# Nanobody substitutions against a clostridial toxin

The target was a toxin from Clostridia.

Target sequence: MAWICDEDEVKDFLRRLHSILKSGDEKTTLVIVKENRPGDKTSKFMRQYNITSRIIYEELLKLDITNYSYTDYDDNPRYNGETVWIFGQIFEDIEVYIKLKIRDGRRTVVCLSFHEAEYDLDYPYL

Starting nanobody, numbered sequentially along the chain: QVQLVESGGGSVQAGGSLRLSCAASGQTFSIFVMGWFRQAPGKEREGVAALFSRDGKTYYADSVKGRFTVSLDNAKNTVYLQMNSLKPEDTALYYCAAAVRMTTFRKLKERADYWGQGTQVTVSA

Backbone model:
Amino acid sequence: MAWICDEDEVKDFLRRLHSILKSGDEKTTLVIVKENRPGDKTSKFMRQYNITSRIIYEELLKLDITNYSYTDYDDNPRYNGETVWIFGQIFEDIEVYIKLKIRDGRRTVVCLSFHEAEYDLDYPYL
Amino acid sequence: QVQLVESGGGSVQAGGSLRLSCAASGQTFSIFVMGWFRQAPGKEREGVAALFSRDGKTYYADSVKGRFTVSLDNAKNTVYLQMNSLKPEDTALYYCAAAVRMTTFRKLKERADYWGQGTQVTVSA
């Protein structure tokens, strides 16, 4: 069940996110999850618009509190109880749905989704 | 609430220039994007240009790219549309629009929260 974190919680997440990304580059700090099947939305979106991991890395560094949409639990049973953070970003005149989490043990940012939003997102702090 | 007032319309010969202004007042800090639309008689209103306040990025319809420039004066909360190399096809009623929510230029026509009254631009051969 999705919820809205308060501003301080989102700012803390963003500080952690940016700190990790700035500690290296897209190859060392960013994992982009791609399902190995033709229907994977992130892979399809990246191919359609020639989006590279470096581009995603740079877009994530631009996120601030106004991009935040909502927080949810990871629906993967293996990661039950882990939180995921949903953001929206305008990229090349497309509203992009971005789903993220942080793996503290590996100091990496995991991008679970980066594709065109299928519905308009809400932005509580815009 | 935001109020939008356009000005600068008029008649000009083909090849000429005009500058339209859209002055915003009220809760202008909430504006995410300001854009220009136009509507010729018998045609649907179409997007012309937009300027996003967060990063200053601009977008243009293909038909005006290279000829029209949108800009913002933050101090006056006024967006401008500089129209150069005008053609008779540019004749239309020009509207300013603003959205106070995240949207794209492509969706701005449906997502705009505020519209101005329009200013007429007429380009004669």
């Amino acid at each position: 069940m999705a919820w809205i974190c308060d501003e301080d919680e989102v700012k803390d997440f963003l500080r952690r996110l940016h700190s990790i990304l700035k500690s290296g580059d897209e190859k060392t700090t960013l994992v982009i999850v791609k399902e190995n099947r033709p229907g994977d939305k992130t892979s399809k979106f990246m191919r359609q618009y020639n989006i590279t991991s470096r581009i995603i890395y740079e877009e994530l560094l631009k996120l601030d509190i106004t991009n935040y949409s909502y927080t949810d639990y990871d629906d993967n049973p293996r990661y039950n109880g882990e939180t995921v953070w949903i953001f929206g970003q305008i990229f090349e005149d497309i509203e992009v749905y971005i789903k993220l989490k942080i793996r503290d043990g590996r100091r990496t940012v995991v991008c679970l989704s980066f594709h065109e939003a299928e519905y308009d997102l809400d932005y509580p702090y815009l | 609430q935001v109020q939008l007032v356009e000005s600068g319309g008029g008649s000009v010969q083909a090849g000429g220039s005009l500058r339209l202004s859209c002055a915003a007042s009220g809760q202008t800090f909430s504006i995410f994007v300001m854009g220009w639309f136009r509507q010729a008689p018998g045609k649907e209103r179409e997007g012309v240009a937009a300027l996003f306040s967060r990063d200053g990025k601009t977008y243009y319809a293909d038909s005006v790219k290279g000829r029209f420039t949108v800009s913002l004066d933050n101090a006056k909360n006024t967006v401008y549309l500089q129209m150069n190399s005008l053609k008779p096809e540019d004749t239309a009623l020009y509207y300013c629009a603003a959205a106070v929510r995240m949207t794209t230029f492509r969706k701005l026509k449906e997502r705009a929260d505020y519209w101005g009254q329009g200013t007429q631009v007429t380009v004669s051969a």

All structures and binding outcomes here were computed predictions, and none was measured experimentally.

## Arginines in CDR3 and CDR2

The first candidate carried Arg111→Leu in the nanobody's CDR3, and predicted affinity fell sharply against the starting design, which served as the reference. Arg111 had rested against target Asp120 and formed a salt bridge with it. Leucine offered no charge to pair with that loop residue, a plausible reason why the variant could not be placed confidently on the target.

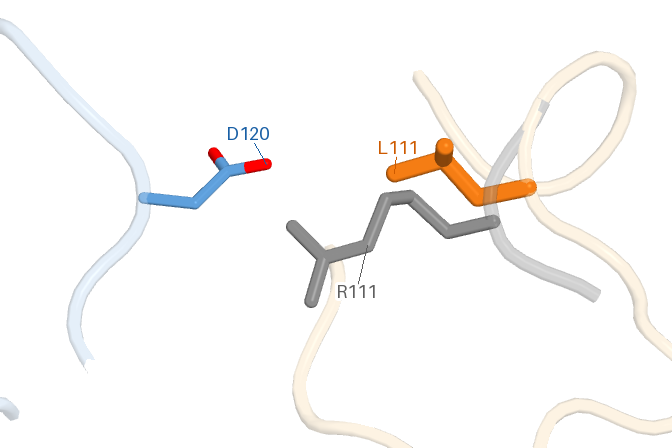
Arg111→Leu is shown beside target Asp120, with the old side chain in gray, the new one in orange and the target in blue. These views use one predicted model apiece and draw its polar contacts as dashes; a bond that most other predictions lack is treated as absent in the text.

Arg54→Tyr, in CDR2, ranked far worse than the reference. The arginine had hydrogen-bonded to Thr66 and Asn67 in a helical stretch of the target, whereas the tyrosine variant had no reliable binding geometry. Tyrosine can form hydrogen bonds too, but its rigid ring may have kept the hydroxyl from reaching the same partners.

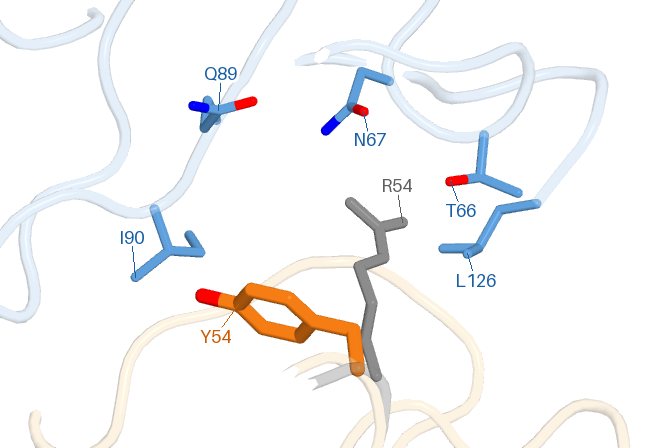
Arg54→Tyr is shown with target Thr66, Asn67, Gln89, Ile90 and Leu126.

With Arg54→Glu, predicted affinity again decreased greatly, and the modelled complex was uncertain. A glutamate side chain could not donate hydrogen bonds to target Thr66 and Asn67 as arginine could, and nearby target Asp64 may have repelled its negative charge.

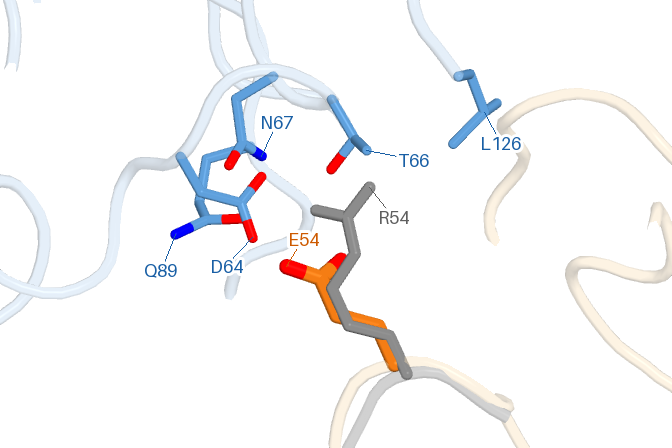
Arg54→Glu is overlaid on the reference pose, with target Asp64, Thr66, Asn67, Gln89 and Leu126.

## CDR1 and the arginines at 106 and 54

Phe32→Gln, in CDR1, raised predicted affinity, and this candidate became the reference. Phenylalanine had lain against target Ile90 and Leu126. Glutamine kept only the Leu126 contact, while the binder's Met102 gained a contact with that same leucine. Removing the ring may have let CDR3 settle more closely onto this hydrophobic patch, although the contacts did not establish that as the cause.

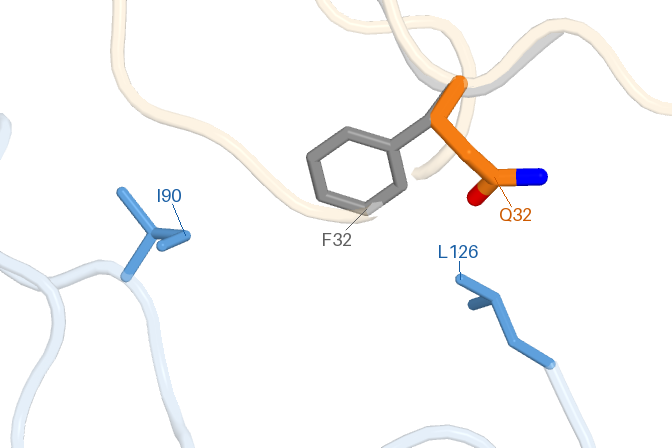
Phe32→Gln is shown with target Ile90 and Leu126.

On the Gln32 background, the CDR3 substitution Arg106→Tyr ranked far worse. Arg106 had made a backbone hydrogen bond to target Asp93 and a salt bridge to Glu116, on a target strand. With tyrosine, no dependable pose emerged. The lost charge pair probably mattered, and the ring may also have been hard to accommodate.

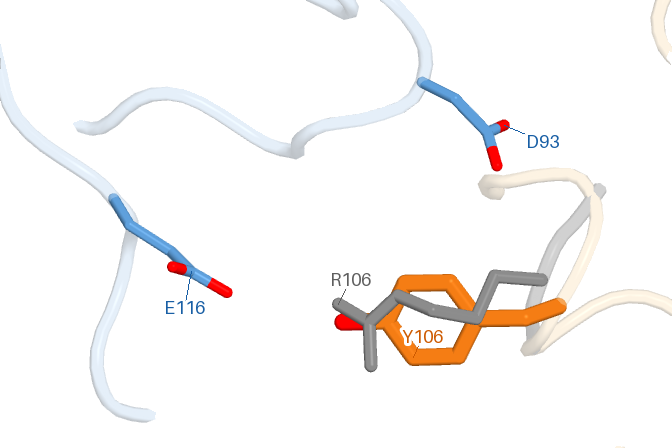
Arg106→Tyr is shown with target Asp93 and Glu116.

Arg54→Tyr was tried again, now alongside Gln32, and predicted affinity fell steeply. In this reference, Arg54 formed a salt bridge with target Asp64 in addition to its hydrogen bonds with Thr66 and Asn67. Neutral tyrosine could not supply that bridge, and the nanobody's placement was once more uncertain.

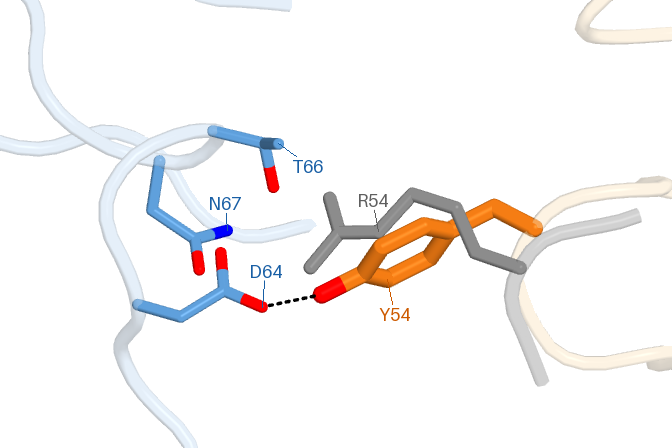
Arg54→Tyr is shown with target Asp64, Thr66 and Asn67.

## CDR3 positions 103 and 111

The candidate with Thr103→Ile showed a large decrease in predicted affinity. Both side chains only grazed target Ile90, and the differences lay elsewhere in the binder: Phe52 gained packing against Ile90, Thr104 lost it, and Arg111 no longer packed against target Asp120. This suggested that the larger, nonpolar residue had shifted the seating of the loop.

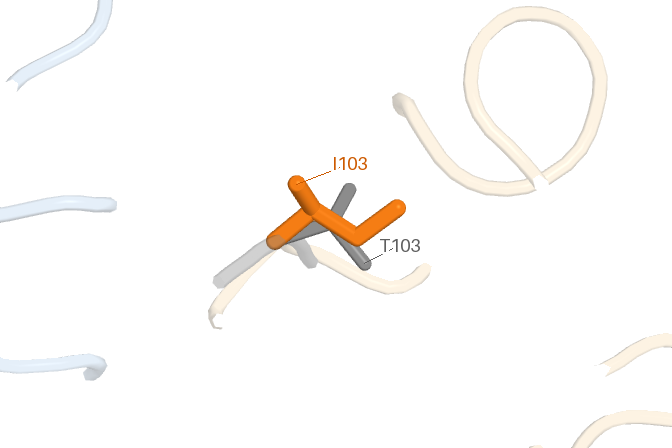
Thr103→Ile is shown with no target residue near enough to be drawn.

Arg111→Trp ranked worse than the reference. Where arginine had provided both packing and a salt bridge at target Asp120, tryptophan made only marginal contact. The decline was milder than leucine's had been on the starting design, but a large neutral ring appeared to be no substitute for the positive charge.

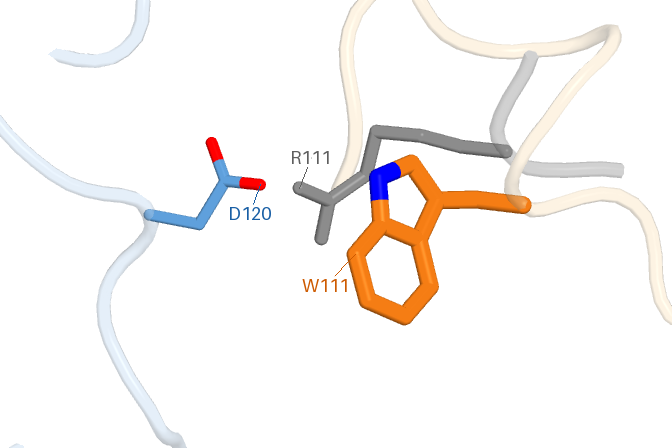
Arg111→Trp is shown beside target Asp120.

Predicted affinity fell a long way with Arg111→Glu, and no trustworthy complex was obtained. The substitution put a negative charge where the salt bridge to target Asp120 had been, probably turning attraction into repulsion. Leucine, tryptophan and glutamate thus all pointed to the value of that charge pair.

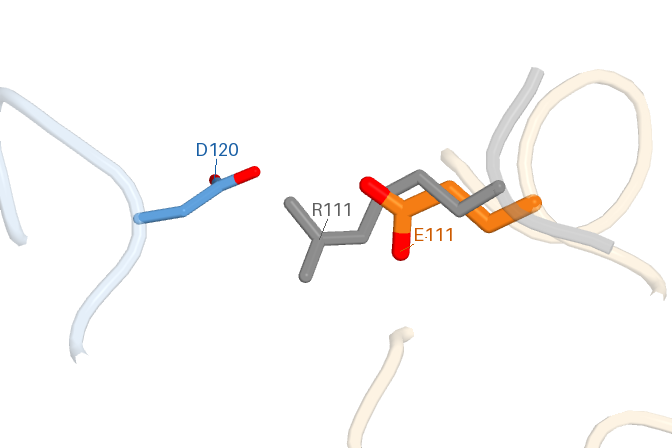
Arg111→Glu is shown beside target Asp120.

Thr103→Asp ranked far worse and left the binding mode unresolved. Threonine's faint contact with target Ile90 did not explain so large an effect. Aspartate may have been repelled by the target's acidic Glu95, Asp120 and Asp122, or it may have disturbed the loop, as isoleucine seemed to do. The reference still carried only Phe32→Gln.

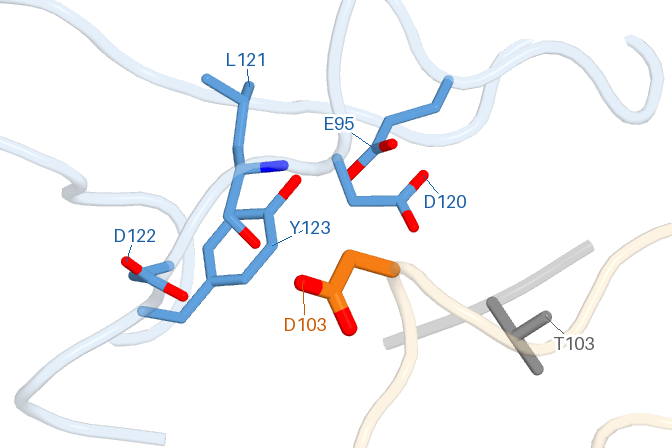
Thr103→Asp is overlaid on the reference pose, with target Glu95, Asp120, Leu121, Asp122 and Tyr123.

## CDR2, alone and together with CDR3

Arg54→Lys increased predicted affinity and was carried into the new reference. Lysine preserved the salt bridge to target Asp64 and the hydrogen bonds to Thr66 and Asn67. Unlike tyrosine or glutamate, it was a flexible, positively charged donor, which seemed to be what this site favored. The unchanged contacts did not explain its advantage over arginine.

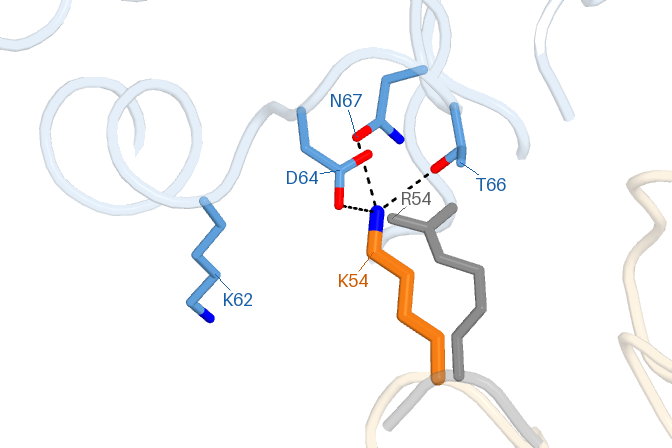
Arg54→Lys is shown with target Lys62, Asp64, Thr66 and Asn67.

The next candidate combined Phe52→Leu + Val100→Gly, in CDR2 and CDR3 respectively, and predicted affinity rose. Both substitutions entered the reference. Phe52 had only brushed target Ile90 and Asp93, whereas Leu52 packed against Ile90, pairing two aliphatic side chains. Val100 had lightly touched target Leu126, and glycine made no lasting contact. The binder's Tyr59 also lost a hydrogen bond to the backbone of target Asp93. A closer fit at Ile90 or extra backbone freedom in CDR3 could have outweighed that loss, but neither substitution was tested alone.

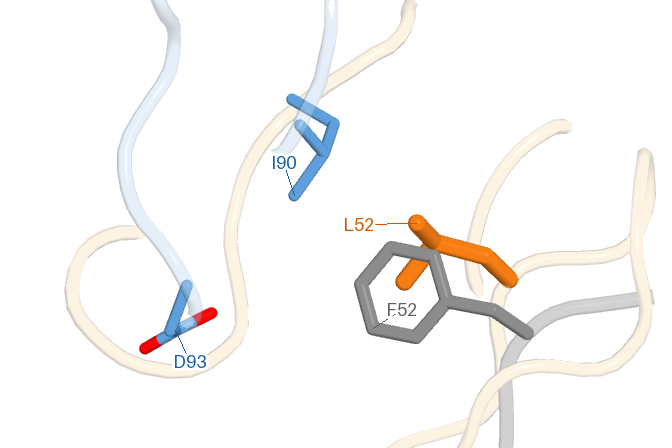
Phe52→Leu is shown with target Ile90 and Asp93.

Tyr59→Phe + Phe105→Trp, again spanning CDR2 and CDR3, ranked far worse. Locally, little seemed lost: Phe59 still leaned on target Asp93, and Trp105 kept the backbone hydrogen bond to Asp93 while adding packing against it. The binder's Thr104, however, lost its packing with target Ile90. The bulkier tryptophan may have displaced its neighbor, or the missing tyrosine hydroxyl may have mattered, and the two effects could not be separated.

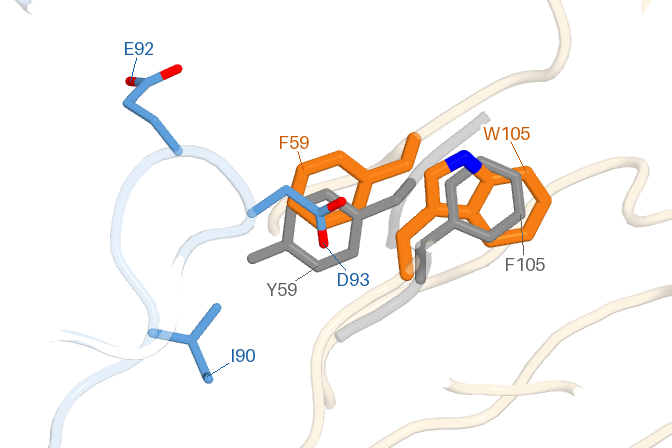
Tyr59→Phe + Phe105→Trp is shown with target Ile90, Glu92 and Asp93.

With Leu52→Val + Arg101→Trp, predicted affinity decreased sharply, and the nanobody had no well-defined position on the target. In the reference, Leu52 had packed against target Ile90, and Arg101 in CDR3 had formed a salt bridge with target Asp122. Valine had less reach and tryptophan had no charge, so either change, or both, could have been responsible.

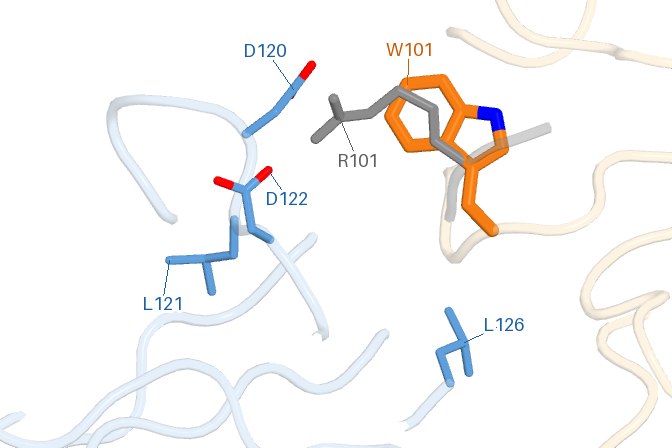
Arg101→Trp is shown with target Asp120, Leu121, Asp122 and Leu126.

Lys54→Arg + Thr103→Val brought a large fall in predicted affinity. The restored arginine did not take over lysine's bonds to target Asp64, Thr66 and Asn67. It instead lay against Thr66 and Leu126 and hydrogen-bonded to Gln89, while the binder's Val103 lost even threonine's slight contact with target Ile90. Valine resembles threonine in shape but lacks its hydroxyl, so that group may have helped organize CDR3. Arginine had already ranked below lysine on an earlier background, however, and the loss could not be assigned to valine alone.

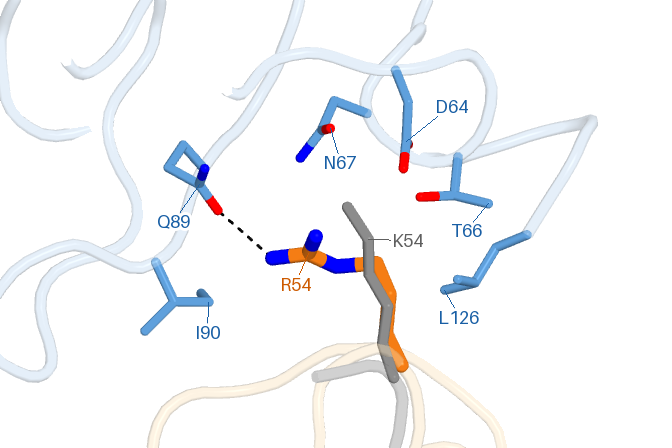
Lys54→Arg is shown with target Asp64, Thr66, Asn67, Gln89, Ile90 and Leu126.

## CDR3 beside target Asp93

Arg106→Met ranked worse than the reference. Methionine preserved the backbone hydrogen bond to target Asp93 but gave up the salt bridge to Glu116, and the binder's Lys57 came close to the like-charged target Lys62. Both methionine and tyrosine had now fared poorly here, consistent with a need for positive charge. Methionine's flexibility may have made its penalty the smaller one, though the backgrounds differed.

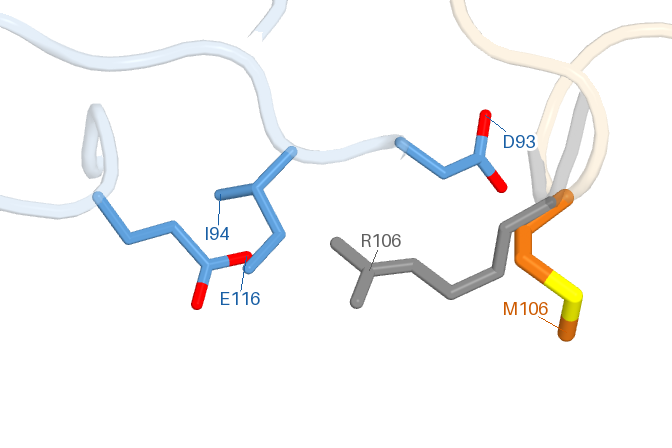
Arg106→Met is shown with target Asp93, Ile94 and Glu116.

For Phe105→Pro, predicted affinity decreased greatly, and no convincing bound arrangement was found. Phe105 had hydrogen-bonded to target Asp93 through its backbone. Proline lacks a backbone amide hydrogen and restricts the chain's geometry, so it probably disrupted that bond or the loop shape supporting it.

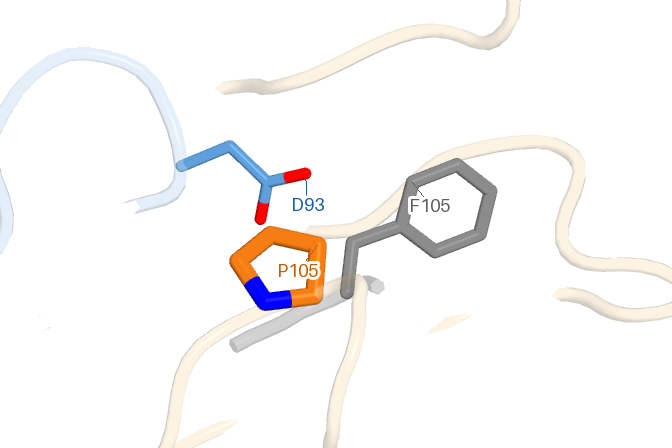
Phe105→Pro is shown beside target Asp93.

## The whole interface

The best design carried Phe32→Gln + Phe52→Leu + Arg54→Lys + Val100→Gly. It ranked far better than the starting nanobody, and its interface was predicted with confidence.

Final sequence: QVQLVESGGGSVQAGGSLRLSCAASGQTFSIQVMGWFRQAPGKEREGVAALLSKDGKTYYADSVKGRFTVSLDNAKNTVYLQMNSLKPEDTALYYCAAAGRMTTFRKLKERADYWGQGTQVTVSA

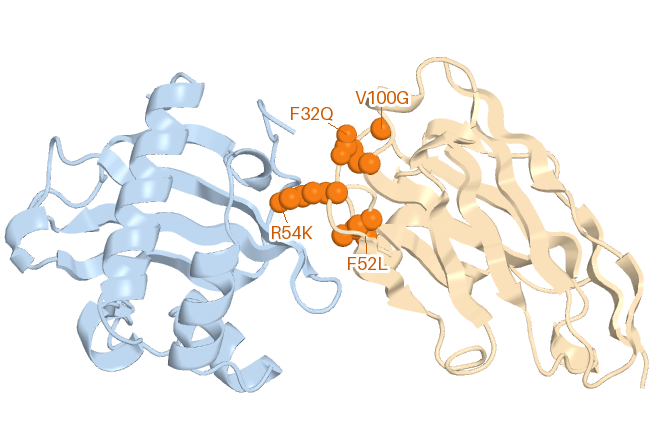
The final complex is shown with the target in pale blue, the nanobody in pale orange and the side chains that differ from the start as orange spheres.

The predictions favored a binder that met the target's acidic residues with long, positively charged side chains. Binder Lys54 paired with target Asp64 while hydrogen-bonding to Thr66 and Asn67, and binder Arg101, Arg106 and Arg111 paired with target Asp122, Glu116 and Asp120, respectively. Single substitutions supported this preference at 54, 106 and 111, whereas 101 was changed only as part of a pair.

Around the target's hydrophobic Ile90, Tyr123 and Leu126, the favored design packed with medium-sized or small side chains: Gln32, Leu52, Met102 and Thr104. Glutamine outranked phenylalanine at 32, and Leu52 was favored together with Gly100. Met102 and Thr104 were never varied, but Thr104 lost its packing against Ile90 in two candidates that ranked far worse. Target Asp93 was held by packing from binder Tyr59 and Thr104 and by the backbone at 105 and 106.

The predictions argued against neutral or acidic replacements for the salt-bridging residues, against proline at 105, and against combining Phe59 with Trp105. They also favored keeping a small, neutral, polar threonine at 103, where both a larger hydrophobic residue and an acidic one were costly even though the position hardly touched the target.